Substitutions in an antibody Fv against a Lar family protein

The target is the Lar family restriction alleviation protein from Massiliimalia timonensis: MKTNKLFSCPFCGGQAELKQVNVYGRCGYRVTCTKCHCSTNLIATGINILNNEEITTEVAQNRAVSLWQKRTKQSIIQKRC

The starting antibody Fv, numbered sequentially along each chain, is: VH: QVQLVQSGAEVKKPGSSVKVSCKASGGTFSNSLVSWVRQAPGQGLEWMGWILTINGITNYAQKFQGRVIITADESSNTAYMELNSLKSEDTAVYYCAKIEVFKQGDQYFAVPDTRPIWGQGTMVTVSS VL: DIVLTQTPLSLPVSLGDQASISCRSSQSLLSSSRADYFHWYLQKPGQSPKLLIYKVSNRESGVPDRFSGSGSGTDFTLKISRVEAEDLGVYFCSQIGGGRRQTFGAGTKLELK

Predicted structure:
Amino acid sequence: MKTNKLFSCPFCGGQAELKQVNVYGRCGYRVTCTKCHCSTNLIATGINILNNEEITTEVAQNRAVSLWQKRTKQSIIQKRC
Amino acid sequence: QVQLVQSGAEVKKPGSSVKVSCKASGGTFSNSLVSWVRQAPGQGLEWMGWILTINGITNYAQKFQGRVIITADESSNTAYMELNSLKSEDTAVYYCAKIEVFKQGDQYFAVPDTRPIWGQGTMVTVSS
Amino acid sequence: DIVLTQTPLSLPVSLGDQASISCRSSQSLLSSSRADYFHWYLQKPGQSPKLLIYKVSNRESGVPDRFSGSGSGTDFTLKISRVEAEDLGVYFCSQIGGGRRQTFGAGTKLELK
């Protein structure tokens, strides 16, 4: 699922965006509400040491979007207000 | 600067065991992949296995499966390699080496630009 | 496991010569993330291996610019433009592959004729 169709924030109705962040110098992705700042977990890119799986930019972006679109407590970290 | 300092040389009889220590000085083994590698006289380098210190998971080379035990003790900042049922072919210099790692969720990654740091080596001689 | 095949195993040189050492991987290392773990080491007599080139082509701090690494996929090369006495020793390639198992080439002994 592409970033152009992100659902509104399940907590405040605000606009969501897919954001790139740095994690120990590597690219990672999460979806964040621009109004209340709730977000998905960060999905880092790289090679997972345990299983040798490569997490590409596309996989990380798609996984972050998928977590956001599910709109569950497990997929979205609510900040305290 | 982090240094890895290994225990001293050992002379062992066939059938016995050896336990080599590797202590981090000027840093820690927190968030590390610690590997053990050996080199028989006049031979190349042979990977034995590693431990991921964040969670204690180990991975052993097939050749050593069942004979090697790799552990880490965060409180003493020391990793260990124990090799059992020693044979004369196990005579070698044993090295520890580490890279930095990080955890993200249930996944583990090498820190970008991490470079291996090696211990000075431990000579283990197996003879009658 | 990934097998690294170094050639030659012995490389006799005169000081000032150019030297070239090959390492061939049994499996492709085309992904940039996988190439992050391909390194070259120099081991002088009585010493532990010292990192020389990391991530295929990057010189470690203090390594002279007469050393260069290159390659991709299955074929990797270490070159020395002008061999000096301090360059003598055994060169190893290494990589970390499936299941994060580390493997090494057999080594290339750079020695005087």

All structures and all changes in binding described here are computational predictions, and none has been checked by experiment.

Round 1 makes light Leu30Lys in CDR-L1, where the leucine has no lasting contact with the target. The variant ranks about level with the starting design, which remains the baseline. Lysine finds no partner either, so the position probably lies too far from the target for the added charge to matter.

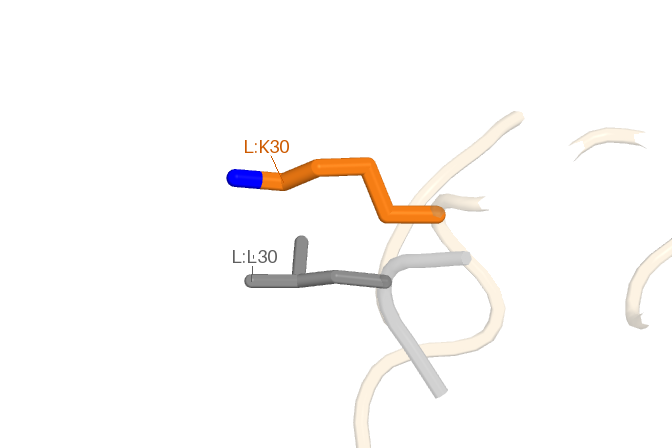
Light Leu30Lys has no target residue near enough to draw; close-ups show the old side chain in gray, the new one in orange and target residues in blue. Dashes in these pictures mark polar contacts in a single prediction; a bond that most other predictions lack is treated as absent in the text.

Round 2 tries heavy Gln104Val in CDR-H3. The glutamine lies against target Leu42 and Ala44 and hydrogen-bonds to the Leu42 backbone. Predicted affinity increases, and the variant becomes the baseline. Valine still touches both residues, although the hydrogen bond is gone, as is a contact between heavy Pro112 and target Gly25. A compact nonpolar side chain likely suits this hydrophobic patch better than a flexible amide that must shed water to bind.

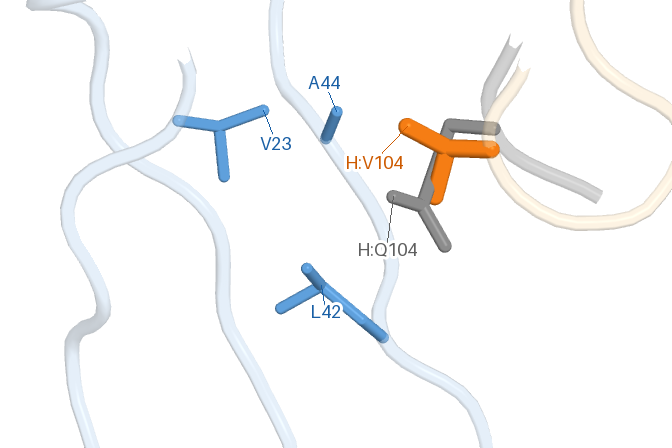
Heavy Gln104Val is shown with target Val23, Leu42 and Ala44.

Round 3 introduces light Gly97Asn in CDR-L3, at a glycine that does not consistently reach the target. The ranking is essentially unchanged, and the substitution is set aside. The asparagine hydrogen-bonds to target Asn52, and light Arg100 gains a bond to the backbone of target Leu50. These bonds may only repay the cost of the bonds to water that they replace.

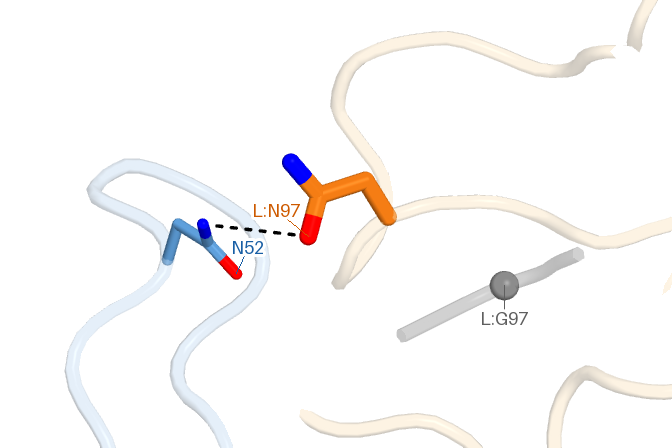
Light Gly97Asn appears beside target Asn52, with the old binder superimposed on the new pose.

In round 4, light Gly99Ser alters a CDR-L3 glycine that just grazes target Asn52. Predicted affinity holds steady, so the baseline stands. Serine makes the same faint contact, while the light Gly97 backbone bonds to target Asn52 and light Arg100 gains packing and a hydrogen bond with target Leu50. Again, extra contacts from this loop bring no clear benefit.

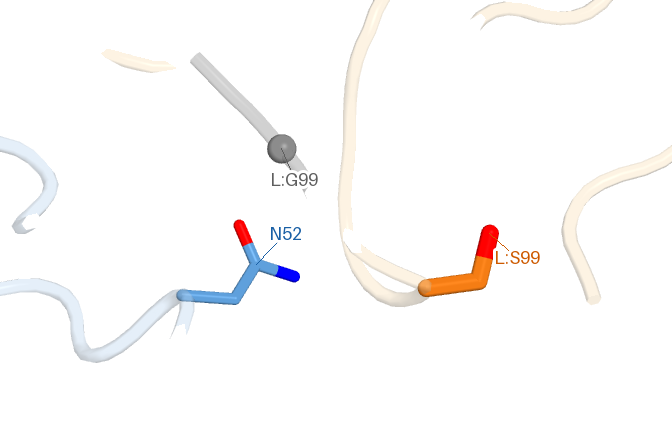
Light Gly99Ser appears beside target Asn52, with the old binder superimposed on the new pose.

Round 5 makes heavy Tyr108Ile in CDR-H3. The tyrosine rests against target Ile49 and Leu50, and its backbone hydrogen-bonds to target Asn48 and the Ile49 backbone. The two designs rank alike, and tyrosine stays. Isoleucine preserves those bonds and the Leu50 contact. It no longer packs against target Ile49, which heavy Leu33 now touches, and light Ser33 loses contact with target Gly46. Much of this position's contribution may come from its backbone.

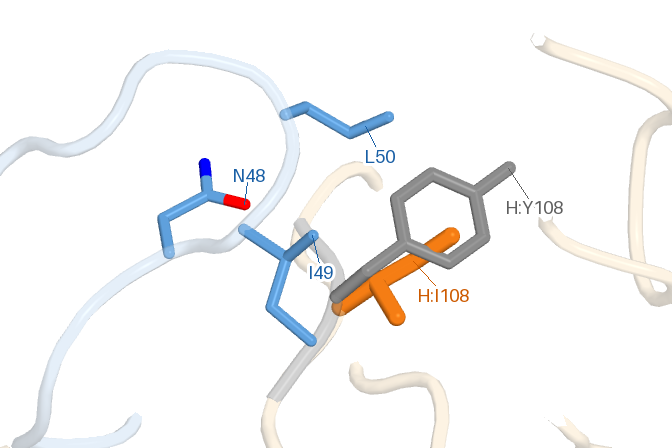
Heavy Tyr108Ile is shown with target Asn48, Ile49 and Leu50.

Round 6 changes the adjacent residue with heavy Gln107Asp. The glutamine leans on target Asn48 and Ile55. This variant ranks better and is carried forward. Aspartate gives up Ile55 but stays against Asn48 and now hydrogen-bonds to it, while light Arg100 gains contact with target Leu50. The shorter side chain plausibly places an acceptor well for the asparagine's amide, with less flexibility to lose on binding.

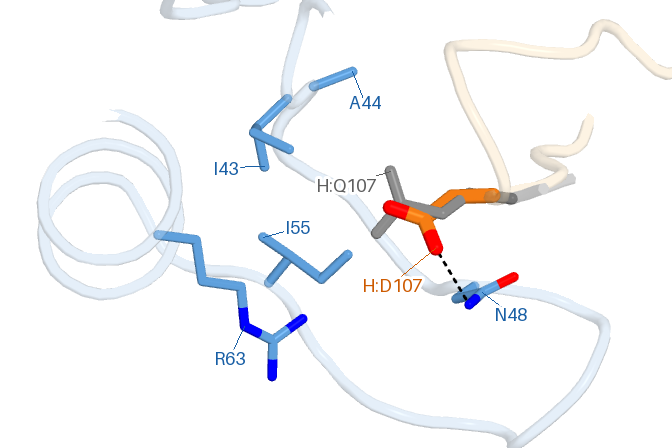
Heavy Gln107Asp is shown among target Ile43, Ala44, Asn48, Ile55 and Arg63.

Round 7 tests heavy Val104Leu, replacing the valine that sits against target Leu42 and Ala44. Predicted affinity decreases, and valine is retained. Leucine touches the same residues, so the contacts alone do not explain the loss. Shape is a reasonable guess: leucine is longer and branches farther from the backbone, and it may fit this patch less comfortably despite being nonpolar.

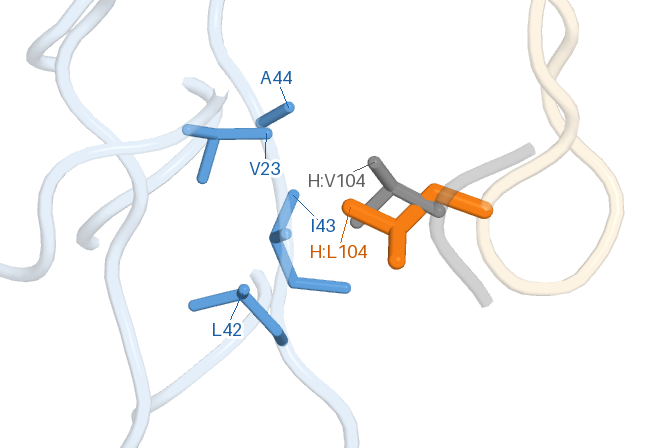
Heavy Val104Leu is shown with target Val23, Leu42, Ile43 and Ala44.

Round 8 combines heavy Phe102Met + light Gly97Ser + light Gly98Arg. The CDR-H3 phenylalanine contacts target Val23 and Tyr24, while both glycines only brush target Asn52. The combination ranks about even with the baseline and is not kept. Methionine holds on to target Tyr24 and trades Val23 for Arg26, and the new light residues remain at the fringe of Asn52. Each substitution may be tolerated, or their effects may cancel.

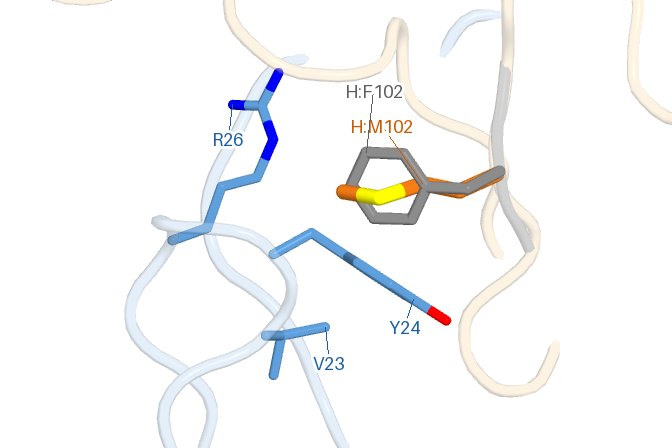
Heavy Phe102Met is shown with target Val23, Tyr24 and Arg26.

Round 9 brings together heavy Ala110Leu + heavy Val111Leu + light Ser33Leu. In CDR-H3, the alanine scarcely reaches target Ile49 and the valine lies against target Tyr24. In CDR-L1, the serine touches target Ile47 and hydrogen-bonds to target Arg26. Predicted affinity increases, and all three leucines enter the baseline.

Heavy Leu110 now packs against target Ile49, heavy Leu111 keeps target Tyr24, and light Leu33 spreads over target Arg26, Gly46, Ile47 and Glu54. Light Tyr37 leaves target Ile47 and takes over the hydrogen bonding to Arg26. Heavy Tyr108 gains contact with target Ile49, while heavy Leu52 loses target Leu50. Fuller burial of the target's nonpolar surface is the likely benefit, but no single substitution can be credited.

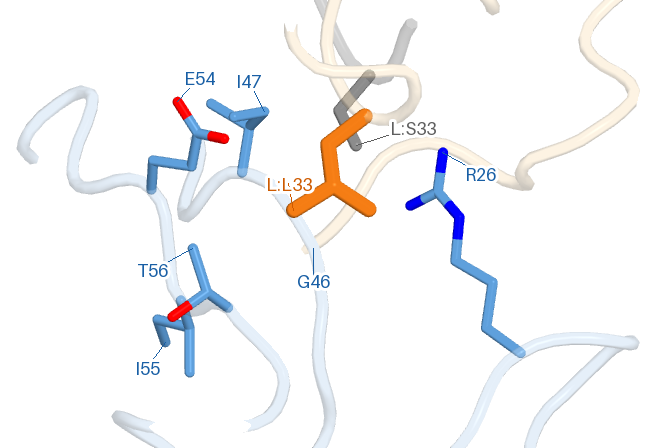
Light Ser33Leu is shown with target Arg26, Gly46, Ile47, Glu54, Ile55 and Thr56.

Round 10 applies heavy Phe102Leu + heavy Asp107Thr + light Arg34His. The phenylalanine touches target Val23 and Tyr24, and the aspartate bonds to target Asn48. The CDR-L1 arginine lies along target Ile47, hydrogen-bonds to Asn52 and forms a salt bridge with Glu54. The result ranks worse and is dropped.

Leucine keeps only target Tyr24, and threonine touches Asn48 without a hydrogen bond. Histidine contacts target Ile47 and hydrogen-bonds to Glu54, but loses the salt bridge and the bonds to Asn52, as might be expected of a shorter, mostly neutral side chain. Light Leu33 also loses target Arg26, though heavy Leu52 and light Tyr37 recover their earlier packing. The lost polar interactions may be responsible, but the three effects cannot be separated.

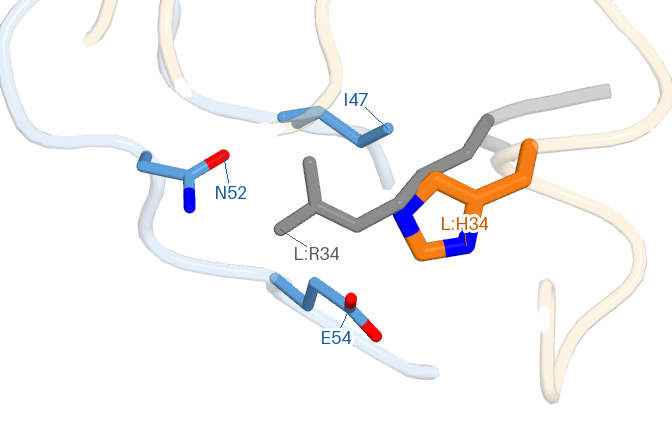
Light Arg34His is shown with target Ile47, Asn52 and Glu54.

Round 11 tries light Gly99Tyr. In the current baseline, this glycine's backbone hydrogen-bonds to target Asn52. The ranking hardly moves, and glycine stays. Tyrosine only skims Asn52; elsewhere, light Arg100 loses target Asn51 and heavy Asp107 gains target Ile55. Since serine is also neutral here, the position appears to contribute little through a side chain.

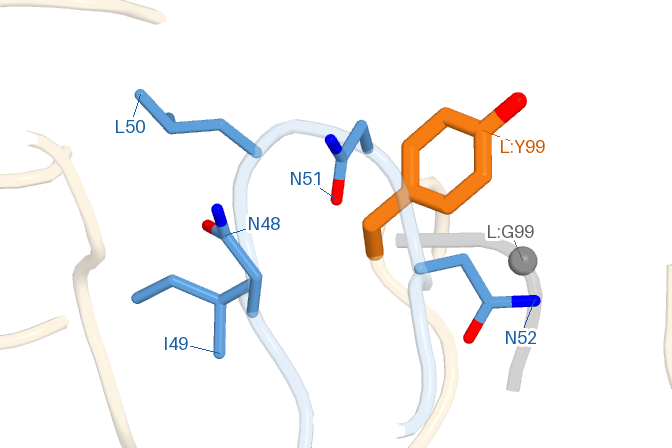
Light Gly99Tyr is shown with target Asn48 through Asn52, the old binder overlaid on the new pose.

In round 12, light Ser31Met replaces a CDR-L1 serine that hydrogen-bonds to target Glu54. Predicted affinity is about the same, leaving the baseline as it is. Methionine makes no persistent contact, but light Ser32 and the backbone of light Leu33 now bond to that glutamate. Neighboring donors probably compensate for the missing hydroxyl.

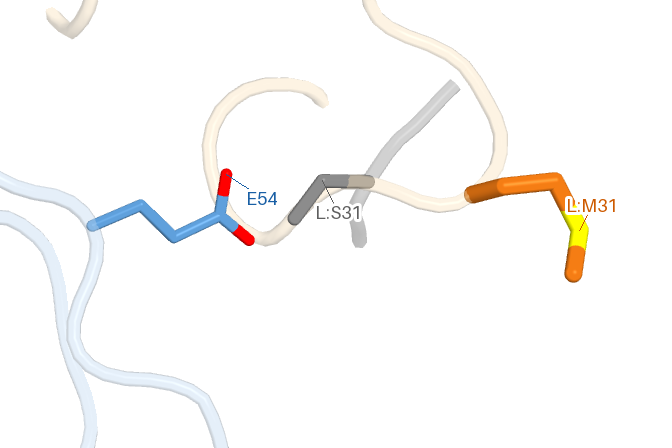
Light Ser31Met is shown with target Glu54.

Round 13 makes heavy Val104Asp, at the valine resting on target Leu42 and Ala44. The variant ranks far worse, and valine remains. Aspartate has no stable hold on the target, and the changes spread: heavy Phe109 loses target Ala44, the heavy Tyr108 backbone loses its bond to target Asn48, and light Leu33 loses target Arg26. New contacts, including a backbone bond between heavy Leu110 and target Ile47, do not make up for this. Burying a charge against a nonpolar patch is costly, which likely drives the residue away and shifts the loop.

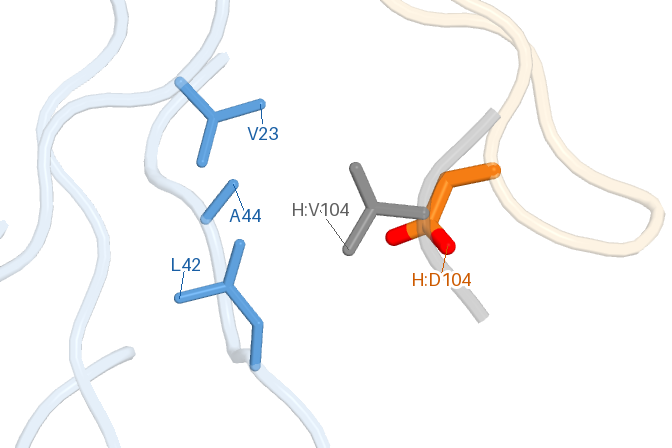
Heavy Val104Asp is shown with target Val23, Leu42 and Ala44.

Round 14 moves to CDR-H1 with heavy Leu33Ile, where the leucine touches target Ile49. There is no appreciable change in rank, and leucine is kept. Isoleucine makes the same contact, suggesting that this site accepts either branching pattern.

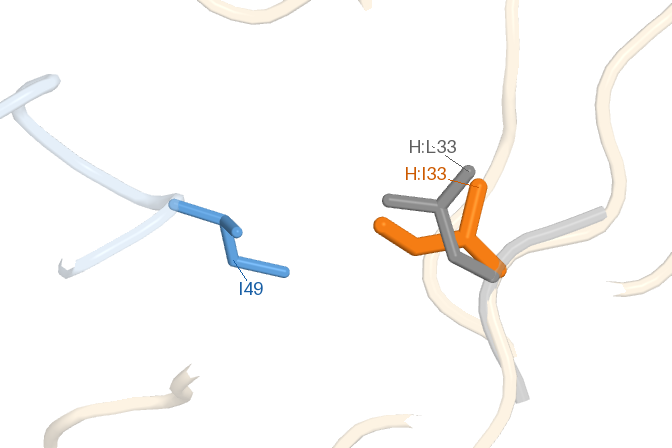
Heavy Leu33Ile is shown with target Ile49.

Round 15 tests heavy Leu111Phe, at the CDR-H3 leucine lying against target Tyr24. Predicted affinity stays roughly level, and the substitution is not adopted. Phenylalanine meets the same tyrosine and gains no other partner, so an aromatic ring seems to offer nothing beyond what leucine provides.

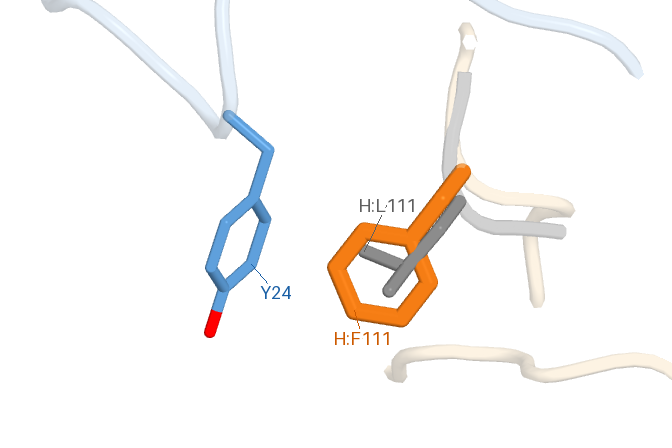
Heavy Leu111Phe is shown with target Tyr24.

Round 16 makes heavy Asp107Ser, replacing the aspartate that touches and hydrogen-bonds to target Asn48. The variant ranks on a par with the baseline, which keeps aspartate. Serine preserves both interactions, while the light Leu33 backbone gains a bond to target Arg26 and light Arg100 loses target Asn51. This suggests that the gain in round 6 owes more to a short, hydrogen-bonding side chain than to negative charge.

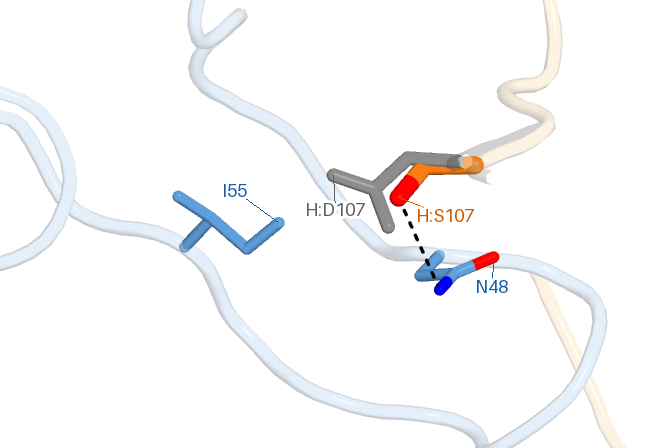
Heavy Asp107Ser is shown with target Asn48 and Ile55.

The best design overall is the baseline set in round 9, carrying heavy Gln104Val + heavy Gln107Asp + heavy Ala110Leu + heavy Val111Leu + light Ser33Leu. It ranks far better than the start, and its interface is predicted with moderate confidence.

Its sequence is: VH: QVQLVQSGAEVKKPGSSVKVSCKASGGTFSNSLVSWVRQAPGQGLEWMGWILTINGITNYAQKFQGRVIITADESSNTAYMELNSLKSEDTAVYYCAKIEVFKVGDDYFLLPDTRPIWGQGTMVTVSS VL: DIVLTQTPLSLPVSLGDQASISCRSSQSLLSSLRADYFHWYLQKPGQSPKLLIYKVSNRESGVPDRFSGSGSGTDFTLKISRVEAEDLGVYFCSQIGGGRRQTFGAGTKLELK

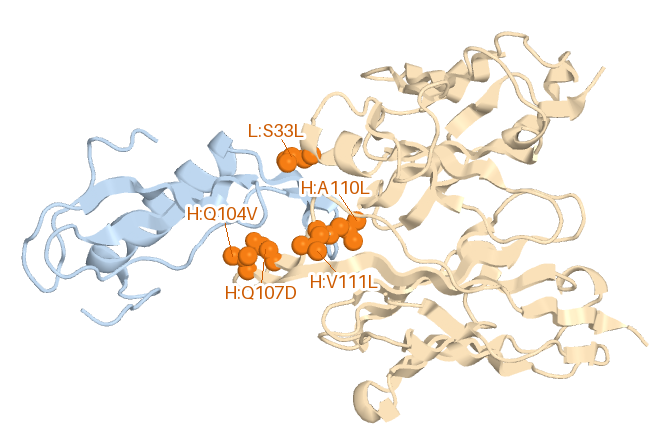
The whole final complex shows the target in pale blue and the binder in pale orange, with side chains that differ from the start as orange spheres.

The predictions favor a binder that covers this target's nonpolar surface, chiefly with CDR-H3 and CDR-L1. Heavy Leu33, Trp50, Val101, Tyr108 and Leu110 surround target Ile49, with the Tyr108 backbone bonding to target Asn48 and Ile49. Heavy Phe109 and light Leu33 cover target Gly46 and Ile47, and heavy Phe102, Leu111 and Pro112 meet target Tyr24. Leucines at heavy 110, heavy 111 and light 33 are favored as a group. The clearest individual preferences are for compact, nonpolar valine at heavy 104, facing target Leu42 and Ala44, and for aspartate or serine at heavy 107, hydrogen-bonding to target Asn48. Light Arg34 looks worth keeping for its links to target Asn52 and Glu54, though that evidence comes from a combined change.

The predictions disfavor the longer glutamine and leucine at heavy 104, and they strongly disfavor aspartate there. They give no reward for the added bulk or hydrogen bonds tried at light 97 to 99, or for an aromatic ring in place of heavy Leu111.